User: The target is fluorescence recovery protein from Pseudanabaena.

Target sequence: MQVMNAGWTQVEEEVARKAFDIAYKREINALIDSVRSKASCLNEIEDMWHLHDFLSVKRHEVDGRYDYNLPMLVFVFAGLIKDGWITVNELEGLNSDKIAKIMALSYM

Starting nanobody sequence: EVQLVESGGGLVQPGRSLTLSCAASGFTISSYILGWYRQAPGKQRELVAAIVDDLTAYADSVKGRFTISRDNAKNSIYLQMNSLRPEDTALYYCAAKDMRSRDMYWGQGTQVTVSS

Structure prediction before any mutation:
Amino acid sequence: MQVMNAGWTQVEEEVARKAFDIAYKREINALIDSVRSKASCLNEIEDMWHLHDFLSVKRHEVDGRYDYNLPMLVFVFAGLIKDGWITVNELEGLNSDKIAKIMALSYM
Amino acid sequence: EVQLVESGGGLVQPGRSLTLSCAASGFTISSYILGWYRQAPGKQRELVAAIVDDLTAYADSVKGRFTISRDNAKNSIYLQMNSLRPEDTALYYCAAKDMRSRDMYWGQGTQVTVSS
């Protein structure tokens, strides 16, 4: 018996959760690397304020991007592919209709 | 031949509303991903609203104020813009993305200017 949640099978939800979590880890690791790089170049107090501003912007971006809401996941994954945090291969297991929508949205 | 033709732009005062329309011809919109973009002077074109099937998404700057919709029977796409602000001033384009190709169809744009 196949159970659907907002148009997602249980198998699809497992694929989606894994890809979502991997993308998050990749983006967070890249952010940490950016902070290390910026911190090694601090010379003036203004550099500190720029780092603060950078982190404030990044927090809002990350919090807004990573919303695990099944109806909206096609938009989330499209953005993640567009920005290079995952590839379409990492979404294997989603039905072809979802893959087509995600890929088309990623070019918008 | 594929065409998208926007209309409904104009000069309005802050806080007022406008409805943009986009008439599509040469294809049926029901199978496309549809969107509204805007481009302010000196800025890159940005996606403002998108609709695929019955799902919609909005840029943070317009969420709660703008509503994208479509009428498949009229082959038309709409953007209801409420509580307009000077920063909404831009050339607005409708766009259609075919899910099976790399093709993206654009209108010529309609100007929205929000000024006192």
């Amino acid at each position: 018996m196949q159970v659907m949640n907002a148009g997602w099978t249980q198998v699809e939800e497992e694929v989606a959760r894994k890809a979502f979590d991997i993308a998050y880890k990749r983006e967070i690791n890249a952010l940490i690397d950016s902070v290390r790089s910026k911190a090694s170049c601090l010379n003036e107090i203004e550099d500190m304020w720029h780092l603060h501003d950078f982190l404030s912007v990044k927090r809002h971006e990350v919090d807004g991007r990573y919303d695990y809401n099944l109806p909206m996941l096609v938009f989330v994954f499209a953005g993640l592919i567009k920005d290079g945090w995952i590839t379409v291969n990492e979404l294997e297991g989603l039905n072809s209709d979802k893959i087509a929508k995600i890929m088309a949205l990623s070019y918008m | 031949e594929v065409q998208l033709v926007e209309s409904g732009g104009g000069l309005v005062q802050p806080g007022r509303s406008l409805t943009l329309s986009c008439a599509a011809s040469g294809f049926t919109i029901s199978s496309y991903i549809l969107g509204w973009y805007r481009q302010a002077p000196g800025k890159q074109r940005e996606l403002v609203a998108a609709i695929v099937d019955d799902l919609t998404a909005y840029a943070d700057s317009v969420k709660g104020r703008f509503t994208i919709s479509r009428d498949n029977a009229k082959n038309s796409i709409y953007l209801q813009m409420n509580s307009l602000r000077p920063e909404d001033t831009a050339l607005y384009y409708c766009a259609a993305k075919d899910m099976r190709s790399r093709d993206m169809y654009w209108g010529q744009g309609t100007q929205v200017t929000v000024s006192s």

Expert: All structures and changes in binding described here are computed predictions, and none has been checked by measurement.

User: With each chain numbered sequentially, not by an antibody scheme, what does alanine in place of the binder's Val52 do?

Expert: It is predicted to weaken binding. Val52, in CDR2, rests against the target's Phe75 and Lys101, and with alanine the binder has no reliably predicted placement. Losing two methyl groups probably leaves that space underfilled. The starting design remains the incumbent, the best so far.

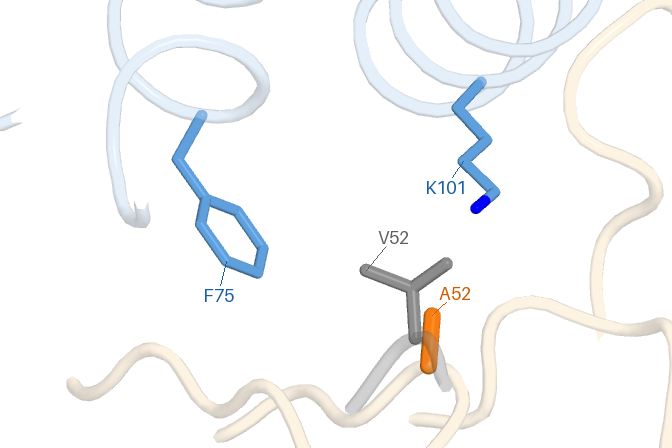
Alanine in place of binder Val52, overlaid on the earlier pose, with the old side chain gray, the new one orange, and target Phe75 and Lys101 blue. Dashes in these pictures mark polar contacts in a single prediction; the text goes by what most predictions agree on, which may be fewer bonds.

User: What about valine in place of the binder's Leu55?

Expert: This variant ranks about the same, so the incumbent stays. Either side chain at this CDR2 position lies against the target's Pro71 and Phe75, suggesting that a shorter hydrophobic group suffices. Elsewhere, binder Tyr37 loses its hydrogen bond to the backbone of target Met108, at no evident net cost.

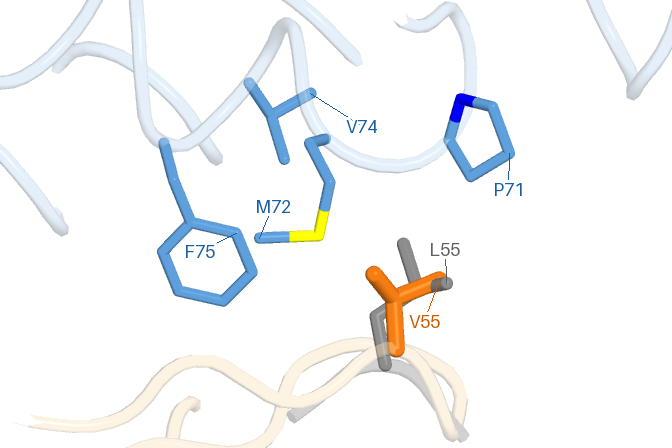
Valine in place of binder Leu55, with target Pro71, Met72, Val74 and Phe75.

User: And valine in place of the binder's Ala57?

Expert: It ranks worse than the incumbent. Ala57, in CDR2, sets its methyl group against target Phe75, while the valine variant's position on the target is uncertain. A side chain that branches so near the backbone may fit poorly beside the ring.

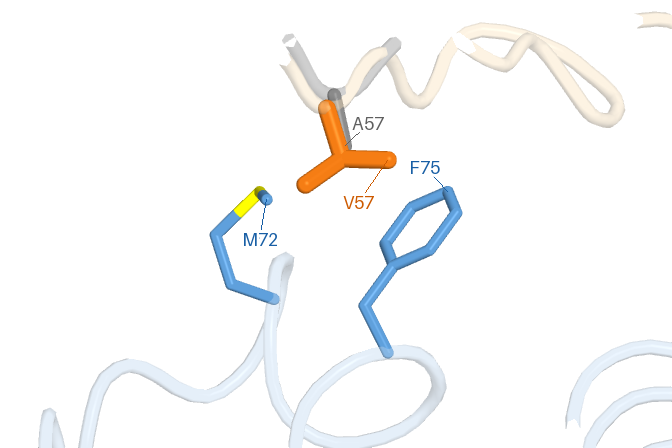
Valine in place of binder Ala57, with target Met72 and Phe75.

User: How does tyrosine in place of the binder's Arg100 fare?

Expert: It is predicted to strengthen binding greatly, and this variant becomes the incumbent. Arg100, in CDR3, makes no consistent contact with the target, whereas tyrosine settles against the target's Ala100. A small alanine on a helix leaves room for a flat ring, which plausibly covers that surface better than a flexible, charged arginine.

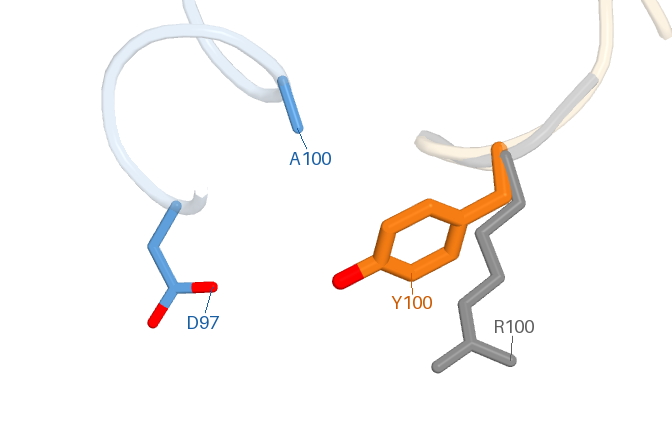
Tyrosine in place of binder Arg100, with target Asp97 and Ala100.

User: With that tyrosine carried forward, what does glutamine in place of the binder's Asp53 do?

Expert: The variant ranks far worse. Asp53, in CDR2, forms a salt bridge with target Lys101, and the glutamine variant yields no dependable model of the complex. Glutamine is polar but neutral and longer, so the loss of the charge pair is a likely cause.

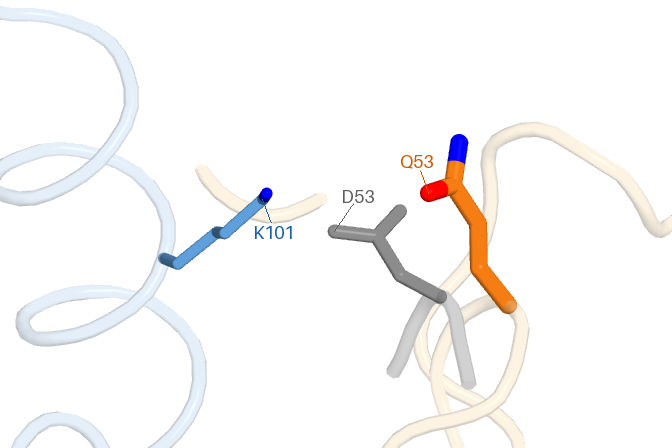
Glutamine in place of binder Asp53, overlaid on the earlier pose, with target Lys101.

User: What happens with glutamine in place of the binder's Val52?

Expert: Predicted binding weakens sharply. Valine's fit against target Phe75 and Lys101 gives way to an uncertain arrangement. An aromatic ring and the hydrocarbon stem of a lysine probably suit a compact, nonpolar neighbor better than a long amide that needs hydrogen-bond partners.

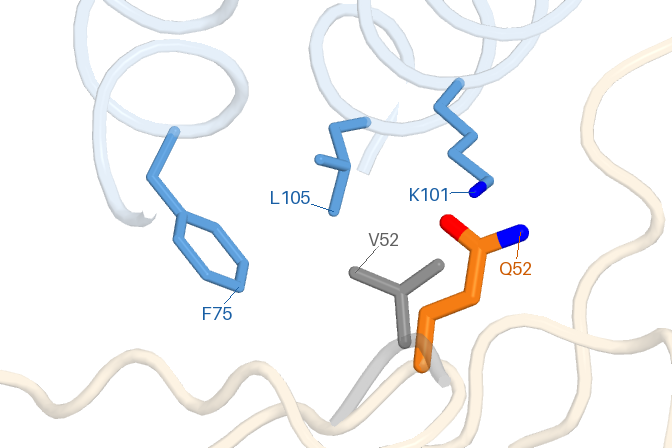
Glutamine in place of binder Val52, overlaid on the earlier pose, with target Phe75, Lys101 and Leu105.

User: And tyrosine in place of the binder's Ile33?

Expert: This mutation ranks far worse. Ile33, in CDR1, nestles among the target's Ala104, Leu105 and Met108, and with tyrosine no clear binding mode emerges. That hydrophobic patch seems well matched to isoleucine and may lack room for a rigid ring tipped with a hydroxyl.

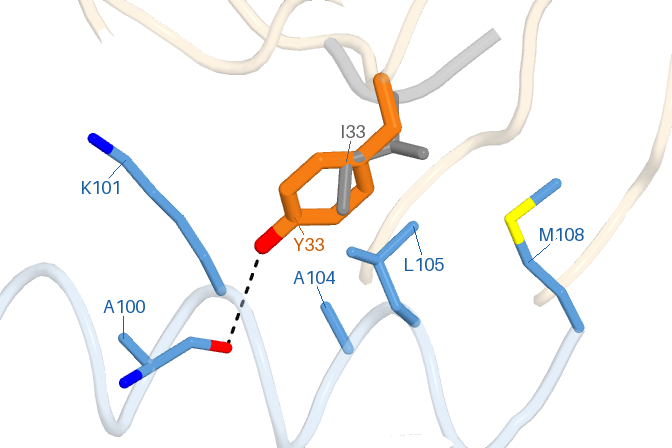
Tyrosine in place of binder Ile33, with target Ala104, Leu105 and Met108 among the residues drawn.

User: How about tryptophan in place of the binder's Val52?

Expert: It is predicted to weaken binding greatly. The binder can no longer be placed with confidence, whereas valine sits against target Phe75 and Lys101. Tryptophan is probably too bulky. Since alanine and glutamine also rank worse, the site appears to select for both moderate size and nonpolar character.

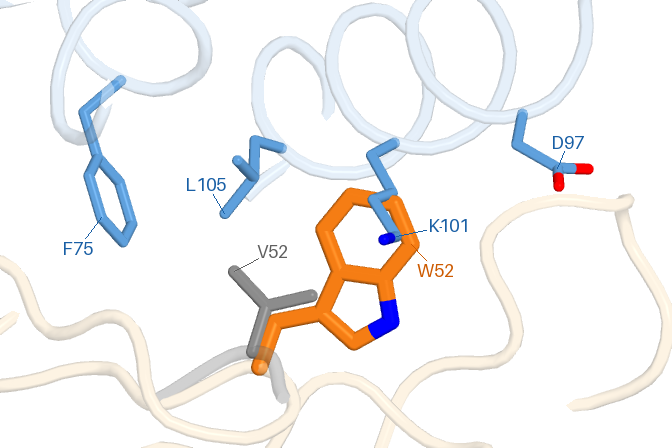
Tryptophan in place of binder Val52, overlaid on the earlier pose, with target Phe75, Asp97, Lys101 and Leu105.

User: What does alanine in place of the binder's Tyr100 do?

Expert: The variant ranks far worse, so tyrosine stays. Its ring lies on the target's Ala100, and trimming it to a methyl group leaves the complex poorly defined. Together with the arginine comparison, this suggests that tyrosine contributes a useful contact, beyond simply removing a positive charge.

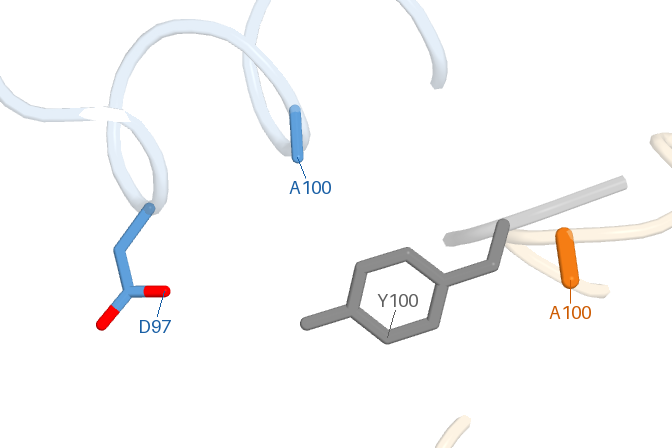
Alanine in place of binder Tyr100, with target Asp97 and Ala100.

User: And leucine in place of the binder's Asp53?

Expert: Binding is predicted to be much weaker. Leucine resembles aspartate in shape but cannot form its salt bridge to target Lys101, and the variant has no trustworthy docked position. A similar outline apparently cannot stand in for the charge.

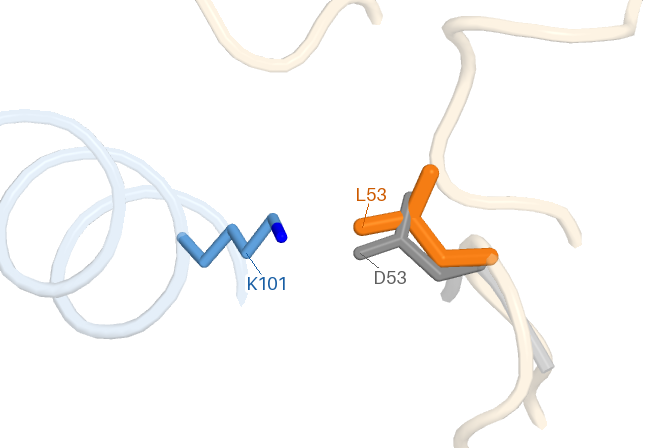
Leucine in place of binder Asp53, overlaid on the earlier pose, with target Lys101.

User: Where does leucine in place of the binder's Ala57 rank?

Expert: It ranks worse than the incumbent. Leucine meets target Phe75 just as alanine does, so the contacts alone do not explain the drop. Given the valine result, extra hydrocarbon bulk seems unhelpful here.

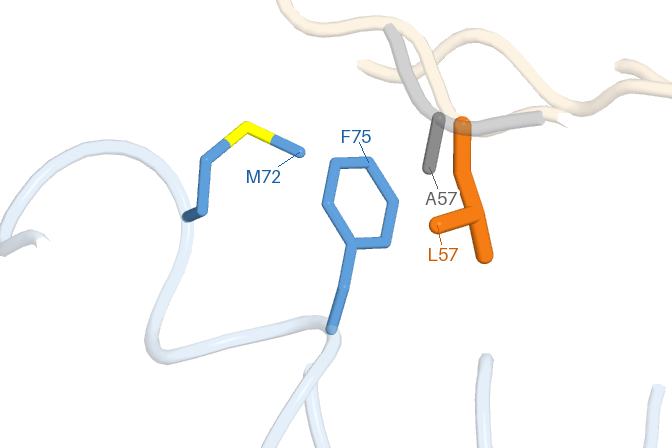
Leucine in place of binder Ala57, with target Met72 and Phe75.

User: What about tryptophan in place of the binder's Lys97?

Expert: This is predicted to weaken binding considerably. In the incumbent, this CDR3 lysine lies along the target's Ala104 and Met108. Tryptophan keeps the former but trades the latter for target Tyr107, and binder Tyr100 gains a hydrogen bond to the target's Asp97. The new contacts do not compensate, perhaps because the site needs lysine's slim, flexible chain or its charge.

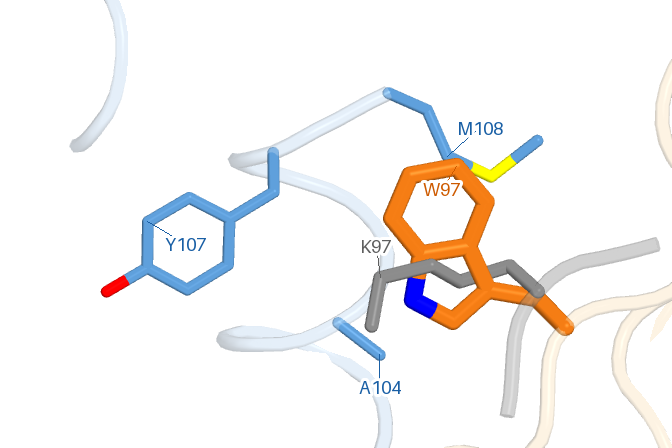
Tryptophan in place of binder Lys97, with target Ala104, Tyr107 and Met108.

User: What comes of serine in place of the binder's Thr56?

Expert: The variant ranks better and becomes the incumbent, carrying Ser56 along with Tyr100. Both threonine and serine at this CDR2 position only graze the target's Met72 and Phe75, so the contacts offer no explanation. Dropping a methyl group while keeping the hydroxyl might let the loop settle more easily.

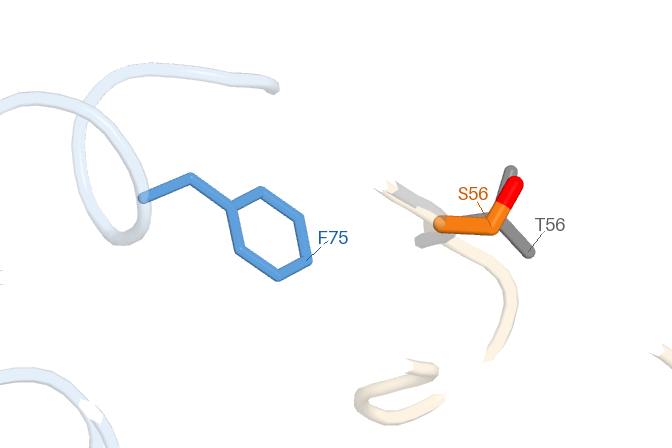
Serine in place of binder Thr56, with target Phe75.

User: And arginine in place of the binder's Gly35?

Expert: It ranks far worse. Gly35, in CDR1, makes only slight contact with target Met108, and arginine leaves the binder without a convincing placement. Glycine may be providing clearance that a long, charged side chain takes away.

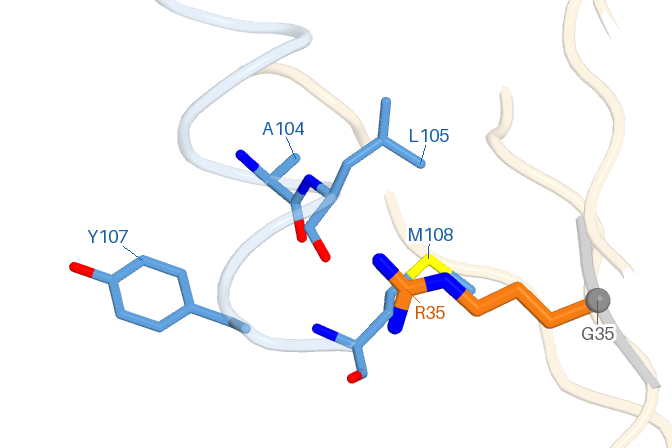
Arginine in place of binder Gly35, overlaid on the earlier pose, with target Ala104, Leu105, Tyr107 and Met108.

User: How does lysine in place of the binder's Leu55 do?

Expert: A large weakening of binding is predicted. Leucine covers the target's Pro71 and Phe75, while the lysine variant has no well-defined bound arrangement. Because valine is tolerated at this position, the likely trouble is putting a charge against these nonpolar rings.

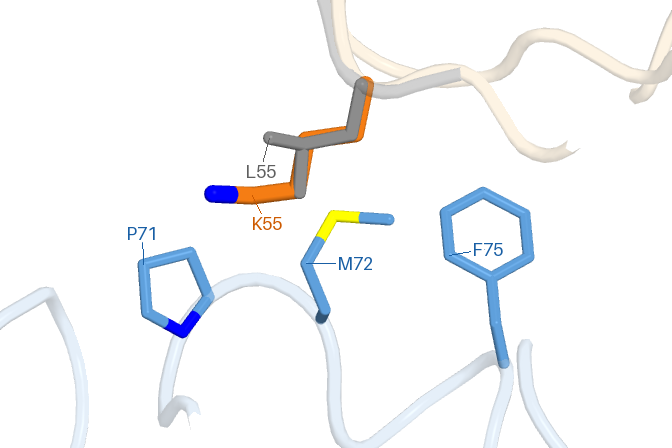
Lysine in place of binder Leu55, overlaid on the earlier pose, with target Pro71, Met72 and Phe75.

User: What about leucine in place of the binder's Asp98?

Expert: This variant ranks far worse. Asp98, in CDR3, only brushes target Ala104, and leucine has no lasting target contact. Its neighbors change too: binder Met99 gains contact with the target's Ala100, while binder Lys97 loses contact with target Met108. The aspartate may therefore help shape the loop and position the residues beside it.

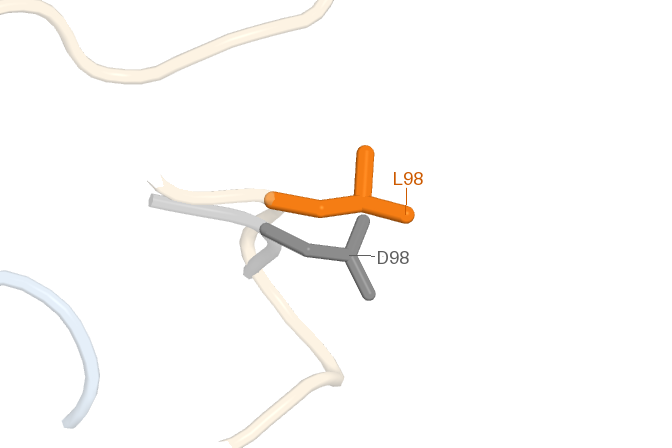
Leucine in place of binder Asp98, with no target residue near enough to be drawn.

User: What does asparagine in place of the binder's Ala57 do?

Expert: It is predicted to strengthen binding, and Asn57 joins Ser56 and Tyr100 in the new incumbent. Asparagine keeps alanine's contact with target Phe75 and also reaches target Met72. Size alone is an unlikely reason, since valine and leucine rank worse, albeit in earlier backgrounds. A flat, polar amide may fit here where a branched hydrocarbon does not.

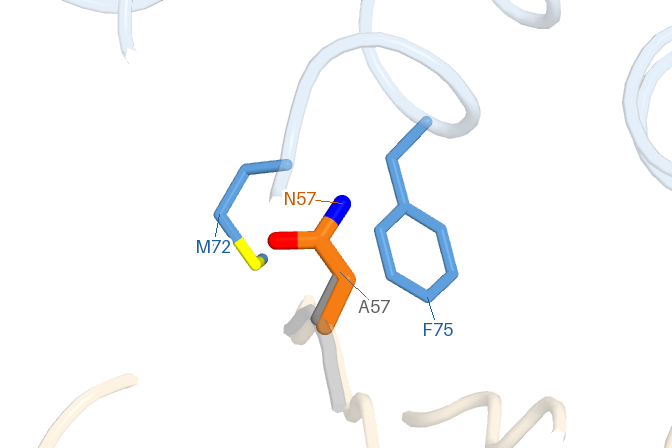
Asparagine in place of binder Ala57, with target Met72 and Phe75.

User: And alanine in place of the binder's Arg102?

Expert: Predicted binding is essentially unchanged, and the incumbent keeps its arginine. This CDR3 residue just skims target Tyr107, and alanine makes no regular contact with the target. That glancing touch appears to contribute little.

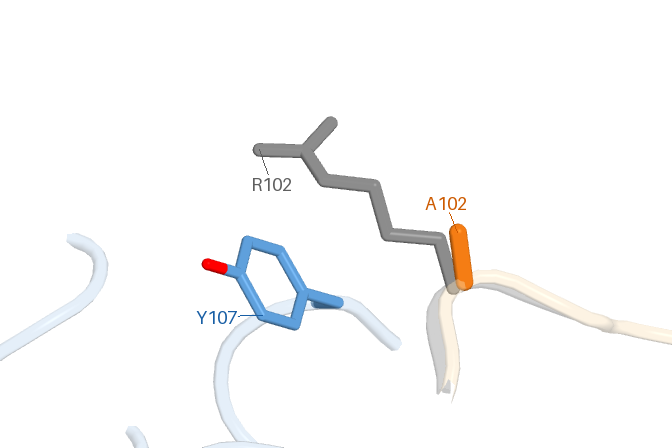
Alanine in place of binder Arg102, with target Tyr107.

User: How does glycine in place of the binder's Asp53 fare?

Expert: It ranks far worse. Glycine removes the side chain that pairs with target Lys101, and the binder's placement becomes unreliable. Added loop flexibility could play a part, but glycine, glutamine and leucine all lack the negative charge, which points to the salt bridge as the common loss.

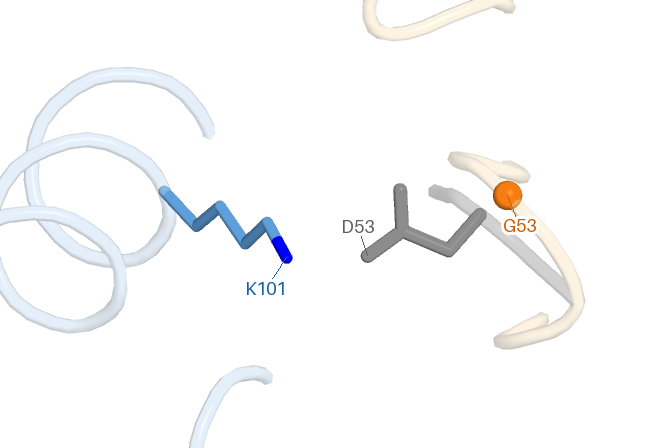
Glycine in place of binder Asp53, overlaid on the earlier pose, with target Lys101.

User: Which design ranks best overall?

Expert: The best is the incumbent with serine in place of Thr56, asparagine in place of Ala57 and tyrosine in place of Arg100. It ranks far better than the starting design, and its interface is predicted with confidence.

Final sequence: EVQLVESGGGLVQPGRSLTLSCAASGFTISSYILGWYRQAPGKQRELVAAIVDDLSNYADSVKGRFTISRDNAKNSIYLQMNSLRPEDTALYYCAAKDMYSRDMYWGQGTQVTVSS

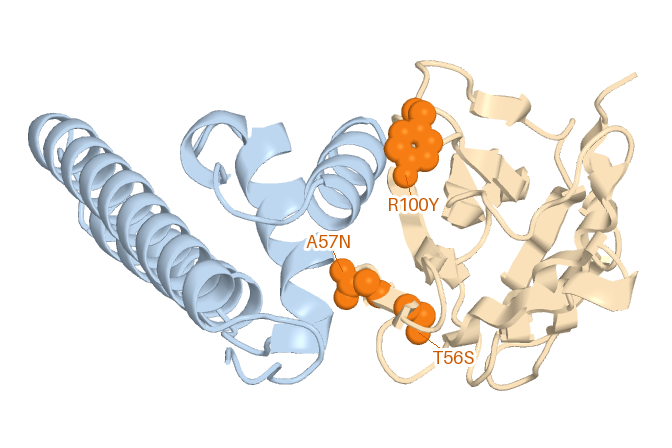
The whole final complex, with the target pale blue, the binder pale orange, and the side chains that differ from the start as orange spheres.

User: What does this target want from a binder?

Expert: The predictions favor close cover of a mostly helical, largely nonpolar surface, together with a salt bridge. In the binder's CDR2, that means aspartate at 53 to pair with target Lys101, a compact valine at 52 against target Phe75 and Lys101, and leucine or valine at 55 over target Pro71 and Phe75. Asparagine is preferred at 57, where it reaches target Met72 and Phe75, and serine at 56 helps for reasons the contacts do not reveal.

Around the target's Ala104 and Met108, the models favor the binder's aliphatic Ile33 and slender Lys97 over the aromatic replacements tried. A ring is rewarded at binder position 100, where tyrosine covers the target's Ala100. In the final model, binder Tyr37, Leu47 and Met104 also lean on target Met108, and binder Met99 on target Lys101, though no variant tests those positions.

The predictions argue against removing the charge at binder position 53, shrinking or enlarging Val52, placing a long positive side chain at 35 or 55, and adding branched hydrocarbon at 57. They also advise care with residues that hardly meet the target: the binder's Arg102 can become alanine with little effect, yet the mutations at its Gly35 and Asp98 are predicted to weaken binding greatly.